The target is a DUF1801 domain-containing protein from Bacteroidota.

Target sequence: MRNDTLFSTVEAYWAAQPSQTLPRLLELRAFILEVAPQAEERINYNIPAYALVPGGKRDQQILIAGYARHVGFYPSPAVISHFAQELAGYEQGKGSVQFSIQDALPRDLILRMVRYRMERLEKEGK

Starting binder: SMTKEEVIRRLAELEQWLPYLEYGPAGDPEDIEEIEAALEKEKPTADDLVEEIATLEAQLREYEQ

Computed backbone of the complex, before any changes:
Amino acid sequence: MRNDTLFSTVEAYWAAQPSQTLPRLLELRAFILEVAPQAEERINYNIPAYALVPGGKRDQQILIAGYARHVGFYPSPAVISHFAQELAGYEQGKGSVQFSIQDALPRDLILRMVRYRMERLEKEGK
Amino acid sequence: SMTKEEVIRRLAELEQWLPYLEYGPAGDPEDIEEIEAALEKEKPTADDLVEEIATLEAQLREYEQ
Repeated sequence: MRNDTLFSTVEAYWAAQPSQTLPRLLELRAFILEVAPQAEERINYNIPAYALVPGGKRDQQILIAGYARHVGFYPSPAVISHFAQELAGYEQGKGSVQFSIQDALPRDLILRMVRYRMERLEKEGK
Repeated sequence: SMTKEEVIRRLAELEQWLPYLEYGPAGDPEDIEEIEAALEKEKPTADDLVEEIATLEAQLREYEQ
């Protein structure tokens, strides 16, 4: 499906999400912010992005997206690769994974993925 | 030359394609199939998309002045 709307704020993005999807998407957001409460929230690729370091560019961000029946989680290729075995039951790309809105989000796994990303970025900053 | 609405529509389209090329598929199957069909037809690189996005963003700024 093509998106004919450009979002300038995350608030506009939330308002445009299907009502059945938004709760799962906001839950995913809450997990990211639980691990990274200082993350800078913005729009990149016309979807919500979380810069994990101050002023972080696209290679220092995690992204999320809502769809009619899924939410997308973009924690980076390195994170997807590291958790490959635990992610085997999910539909994934090289840097993305999607979760059905019909299932509970895997809270503990998502928290560990975000923590891993933060740890990698912290080491690279040194 | 493109109208403002055509620029907005094209930008929204490219913003969907770019993360597919950089991160892979995410979303419902029908949405993924539509993006894949468009990419198979146009066969852009990620660099092609970045360049076109930058051009269209500049055009959009001109319309909004």

The structures and binding effects described here are a model's best guesses, and none has been measured.

## Round 1: L11V and Q16H

Both swaps sit in the binder's first helix. L11 rests against target L6, while Q16 lies against target R2 and hydrogen-bonds to the backbone of M1. The variant is predicted to bind about as well as the starting design, which stays as the template, our running best.

V11 still reaches target L6, but H16 only grazes N3. New hydrogen bonds elsewhere, and a salt bridge from binder E22 to target R58, may offset the lost bonds to M1.

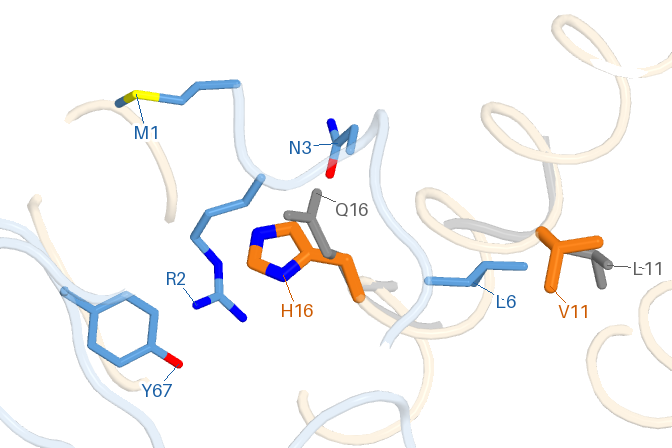
L11V and Q16H near target M1, R2, N3 and L6, with old side chains gray, new ones orange and target residues blue. Here and below, any dashes link polar atoms that lie close in one sampled model; the text goes by what most predictions agree on, which may be fewer bonds.

## Round 2: G27A

G27, in the loop after the first helix, hydrogen-bonds through its backbone to target Q98. Honestly, the G27A mutant looks like a step backward in predicted binding.

The model cannot place it reliably. Glycine allows backbone angles that other residues resist, so even a methyl group may disturb the loop as it sits in this template.

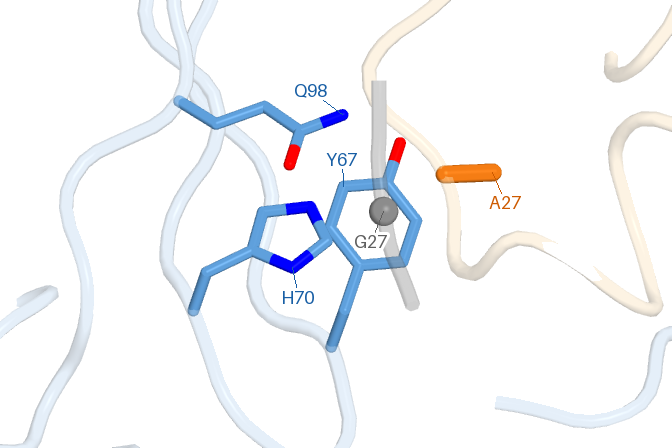
G27A with target Y67, H70 and Q98.

## Round 3: E22P and E30M

Binder E22, late in the first helix, hydrogen-bonds to target Y45, and E30, in the second, forms a salt bridge with target R69. For this pair, the predicted verdict is strongly unfavorable.

No dependable binding mode emerges. Both carboxylates are gone, and proline may distort the helix, but we cannot apportion the damage.

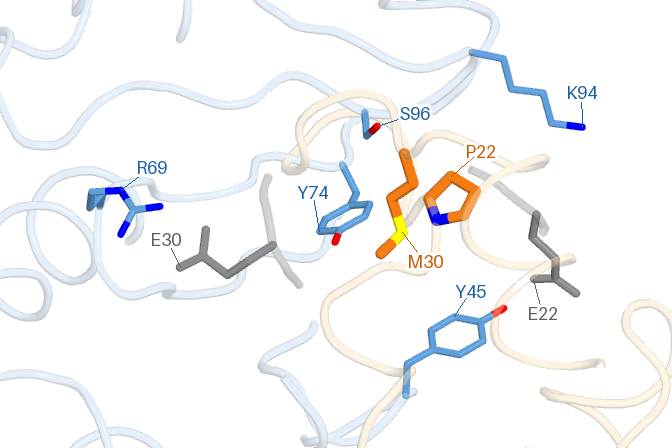
E22P and E30M laid onto the template's pose, near target Y45, R69 and K94.

## Round 4: G27T

Threonine now replaces the loop glycine whose backbone bonds to target Q98. Against the template, the computed outcome is a loss.

Again the placement is uncertain. A branched side chain restricts the backbone, and as with alanine, I suspect this version of the loop accommodates it poorly.

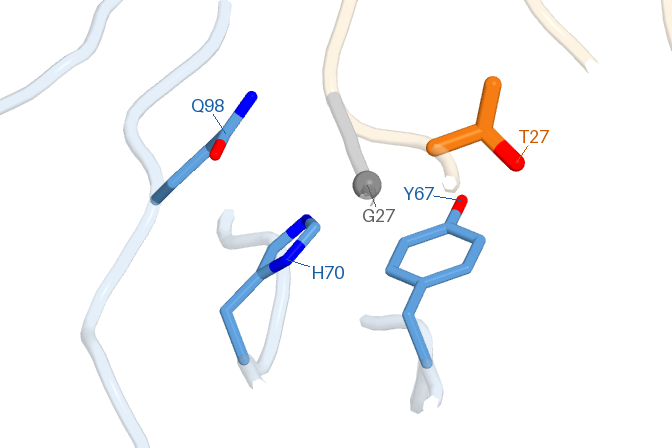
G27T with target Y67, H70 and Q98.

## Round 5: E13D and Y23P

Both positions are in the first helix. E13 only brushes target N3, whereas Y23 nestles among target Y45, L63, Y74, P77 and G95, its backbone bonding to K94, G95 and S96. Predicted affinity is severely compromised.

The model finds no convincing complex. Proline removes both the aromatic ring and a backbone NH, making Y23P the likelier culprit, though it is not tested alone.

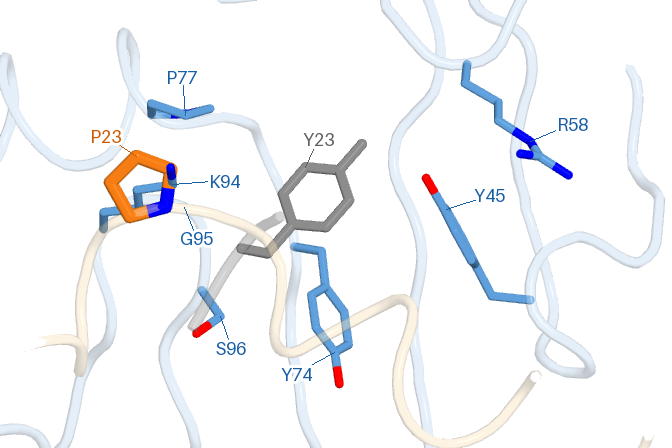
Y23P laid onto the template's pose, among target Y45, Y74, P77 and K94 to S96.

## Round 6: E13F and L21A

These first-helix residues are peripheral, with E13 skimming target N3 and L21 skimming target K94. The binder carrying both swaps is predicted to be much weaker than the template.

Its position on the target is unresolved, and such faint original contacts do not explain a loss this large.

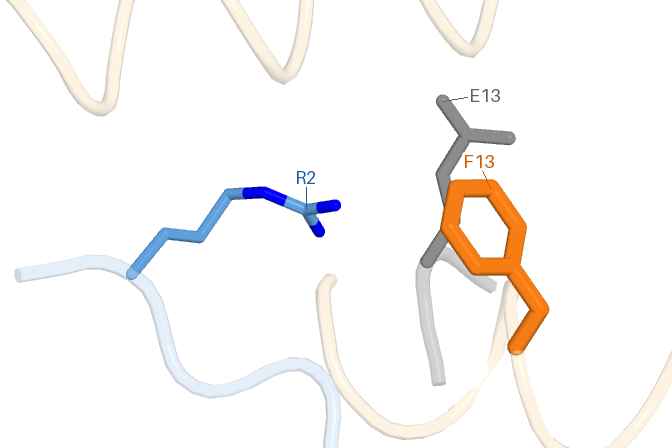
E13F with target R2.

## Round 7: Q16I

Isoleucine replaces the binder glutamine that touches target R2 and bonds to the M1 backbone. In the prediction, this looks like a wash, so the template stays.

I16 leans on target N3, while binder Y23 gains a bond to the target R58 backbone and A26 meets target Y67. Taken with round 1, this suggests the glutamine's hydrogen bond is dispensable.

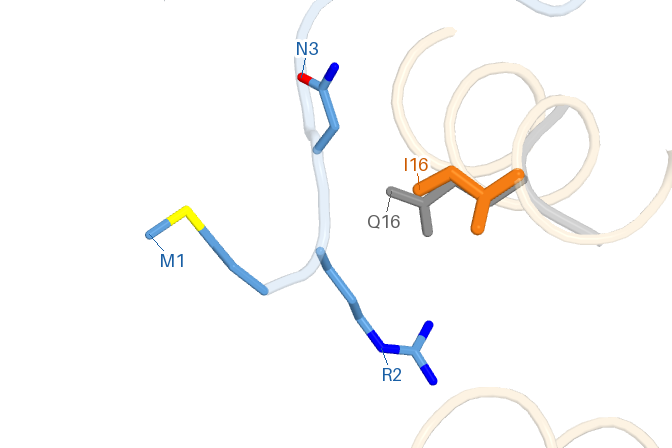
Q16I beside target M1, R2 and N3.

## Round 8: D28E and E30N

Binder D28, in the loop, hydrogen-bonds to target H70 and the backbones of A68 and R69, while E30 pairs with R69. Looking at the two swaps together, the modelled verdict is unfavorable.

There is no trustworthy arrangement to inspect. Glutamate may be too long for the aspartate's bonds, and asparagine lacks the charge for a salt bridge.

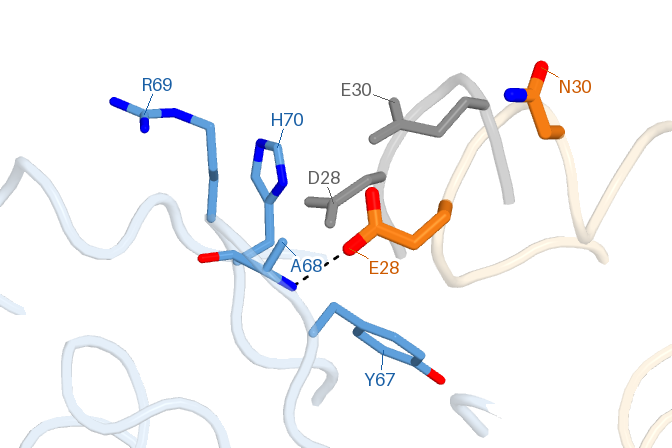
D28E and E30N with target Y67, A68, R69 and H70.

## Round 9: D28Q and P29D

D28 makes its bonds to target A68 through H70, and P29, starting the second helix, lightly touches R69 and H70. The predicted outcome relative to the template is a loss.

Q28 lies against target Y67 instead, and D29 holds no lasting contact. Binder E22 gains the salt bridge to target R58, but Q16, Y23 and G27 lose contacts with target M1, Y45 and Q98, respectively. The short aspartate may help register this loop, although the proline's removal could also matter.

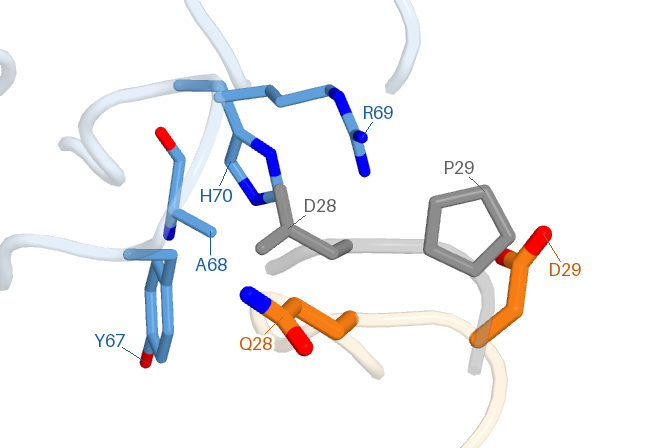
D28Q and P29D with target Y67, A68, R69 and H70.

## Round 10: L18K and G27S

L18, in the first helix, sits against target Y45, and G27 bonds to target Q98. Expected affinity is badly compromised.

The model settles on no clear docking. Putting a charge beside the tyrosine ring and stiffening this template's loop are both plausible costs.

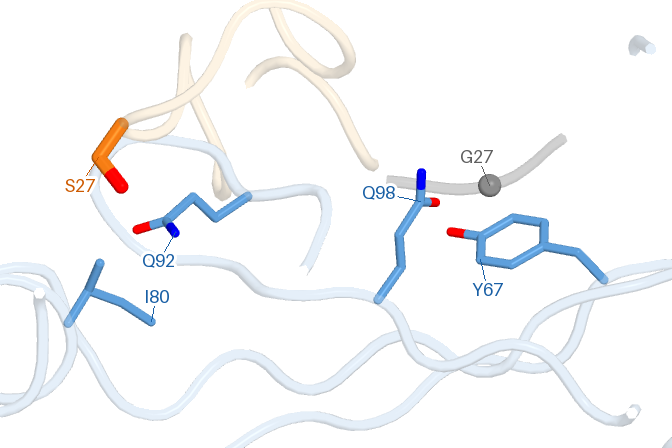
G27S laid onto the template's pose, with target Y67, I80, Q92 and Q98.

## Round 11: E15H

E15, midway along the first helix, touches target Y45 and N46 and hydrogen-bonds to the Y45 backbone. The binder with E15H is predicted to bind more strongly, and becomes the template.

H15 keeps both neighbors without that hydrogen bond, so a flat, largely neutral ring may suit this spot better than a carboxylate. Binder Q16 loses its bond to target M1, and E22 pairs with target R58, though that bridge also appears in rounds 1 and 9 without a net gain.

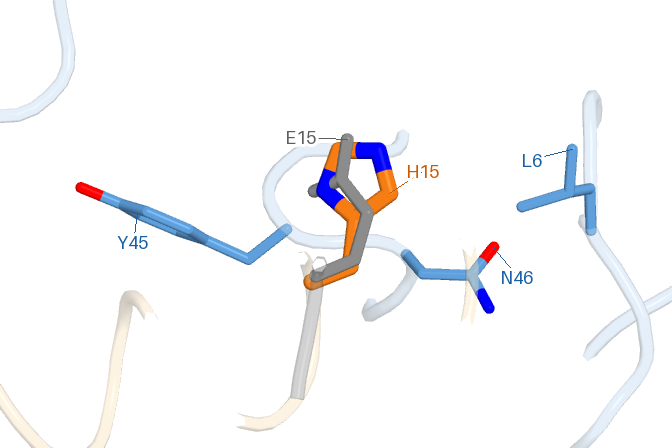
E15H with target L6, Y45 and N46.

## Round 12: E30D and L60R

E30 forms the salt bridge with target R69, and L60, in the third helix, just reaches target L6. This mutant looks like a step backward in the prediction.

R60 lies against target L6, but D30 makes no persistent contact, and binder D28 loses its hold on target R69. The shorter acid probably falls short of the arginine, although R60 may share the blame.

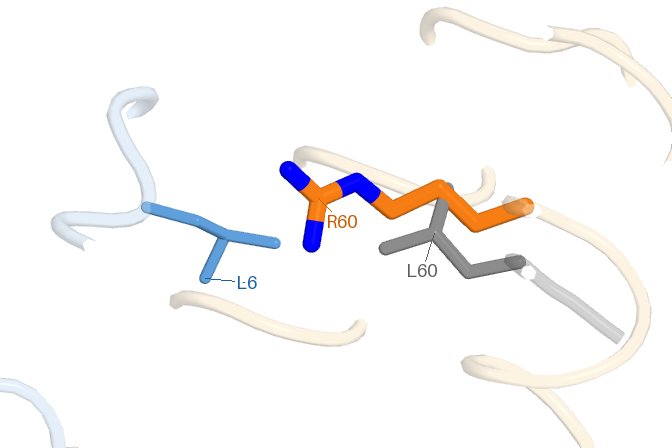
L60R with target L6.

## Round 13: A26P and D28N

In the binder's loop, A26 touches target Y74, and D28 bonds to the target's A68 to H70 segment. Here the computed verdict is heavily unfavorable.

The complex cannot be modelled with any assurance. Proline constrains the loop while asparagine removes its charge, and either could unseat it.

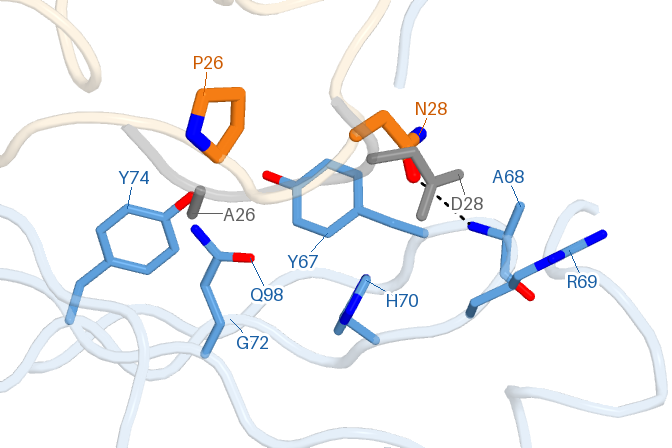
A26P and D28N near target A68, R69, H70 and Y74.

## Round 14: A12V and E22D

In the first helix, A12 contacts target D4, and E22 now pairs with target R58. The predicted outcome is a gain over the template, and both swaps are carried forward.

V12 spreads across target D4, T5 and L6. D22 trades the salt bridge for a hydrogen bond to target Y45, and binder L21 adds a backbone bond to target K94. Fuller packing and a shorter polar link could each contribute.

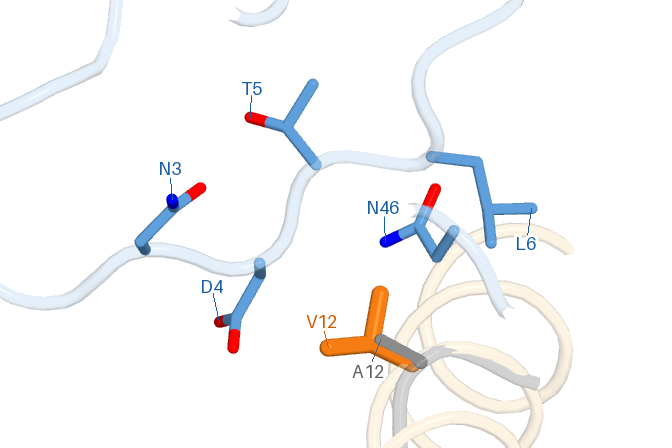
A12V with target N3, D4, T5, L6 and N46.

## Round 15: P19L and G27A

P19, within the first helix, touches only target Y45, and G27 has its backbone bond to target Q98. Predicted affinity is greatly improved, and this becomes the template.

L19 reaches target Y45, I47 and Y74, a hydrophobic patch well suited to leucine, and losing proline may also relax the helix. A27 exchanges the Q98 bond for contact with target Y67. Binder Y23 gains a bond to the target Q61 backbone and contact with S76, while I8, Y23 and D28 give up links to target L6, K94 and A68, respectively.

G27A alone is unfavorable in round 2, so either the leucine outweighs its cost or the altered surroundings now accommodate alanine.

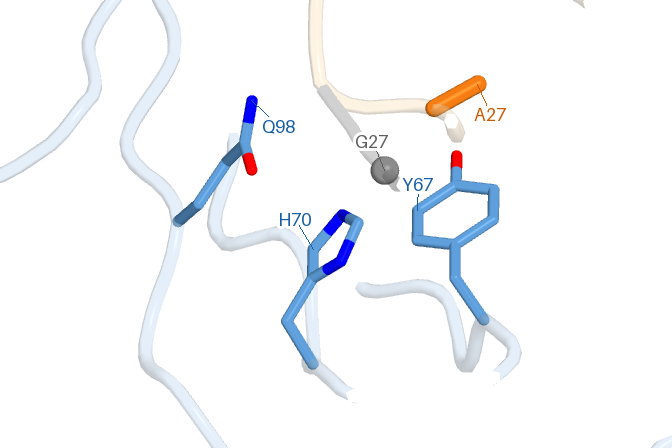
G27A with target Y67, H70 and Q98.

## Round 16: A26G and E34Q

A26 now touches target Y74 and bonds through its backbone to H70, while E34, in the second helix, pairs with target R2. The variant is predicted to be comparable to the template, which stays.

G26 keeps the H70 bond but loses Y74, Q34 has no stable partner, and binder Y23 loses bonds to target Q61 and S96. The contacts do not explain why this costs so little.

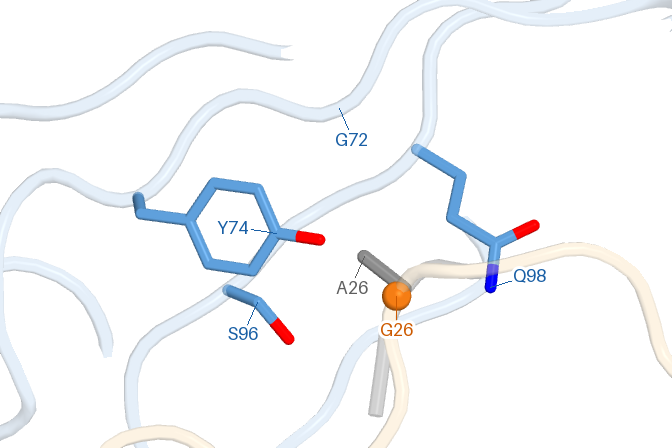
A26G with target G72, Y74, S96 and Q98.

## Round 17: L19W and D31M

L19 covers target Y45, I47 and Y74, whereas D31, in the second helix, has no regular partner. Honestly, the modelled result is a step backward.

W19 retains the two tyrosines but misses target I47, and M31 meets target R2. Binder Y23 swaps bonds to target Q61 and S96 for one to K94, P25 leaves target G93, and A27 bonds to target Q98. The bulky indole may shift the helix and loop, though M31 cannot be excluded.

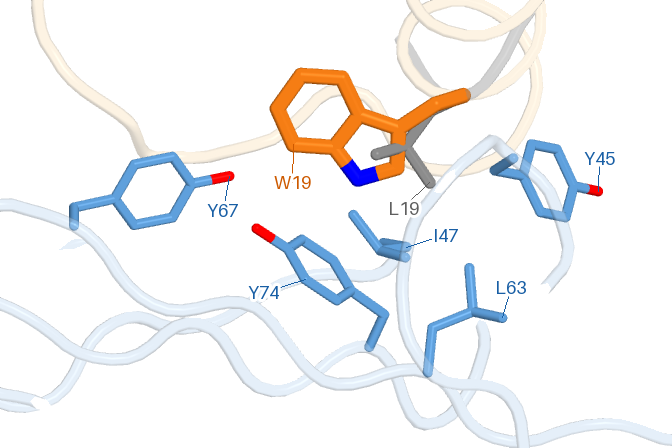
L19W among target Y45, I47, L63, Y67 and Y74.

## What the target wants

The best design comes from round 15. It carries A12V, E15H, P19L, E22D and G27A, and is predicted to bind far better than the start, with a confidently modelled interface.

Final binder: SMTKEEVIRRLVELHQWLLYLDYGPAADPEDIEEIEAALEKEKPTADDLVEEIATLEAQLREYEQ

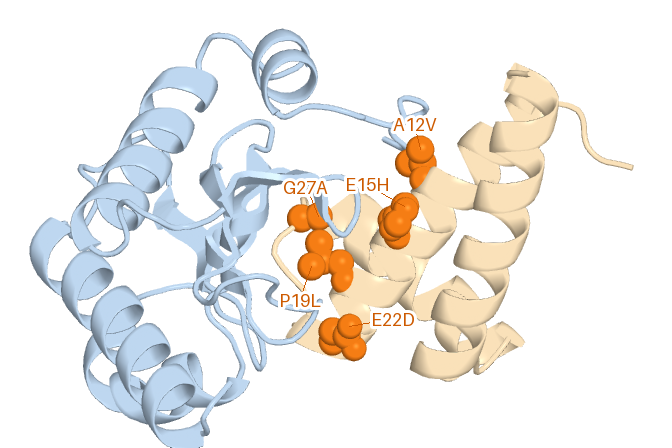
The final complex, with the target pale blue, the binder pale orange and side chains that differ from the start as orange spheres.

The predictions favor a first helix that surrounds target Y45, using histidine at binder position 15, leucines at 18 and 19, aspartate at 22 and tyrosine at 23. In the final model, D22 both hydrogen-bonds to target Y45 and pairs with R58. L19 and Y23 extend the hydrophobic contact to target I47, L63 and Y74, while backbone bonds from binder positions 21, 23 and 25 secure target K94 to S96. Modest aliphatic side chains at 11 and 12 cover target L6, and position 16 appears tolerant. Of the retained swaps, only E15H shows its benefit alone.

In the loop, the predictions favor small residues at 26 and 27, with alanine at 27 succeeding only alongside L19 and the earlier retained swaps. D28 and E30 are prudent to keep, since every variant changing them scores worse, although neither is a steady contact in the final model. The predictions also argue against proline at 22, 23 or 26, lysine at 18, tryptophan at 19 and E13F with L21A, all judged only in pairs, and against serine or threonine at 27, tested only in the starting design.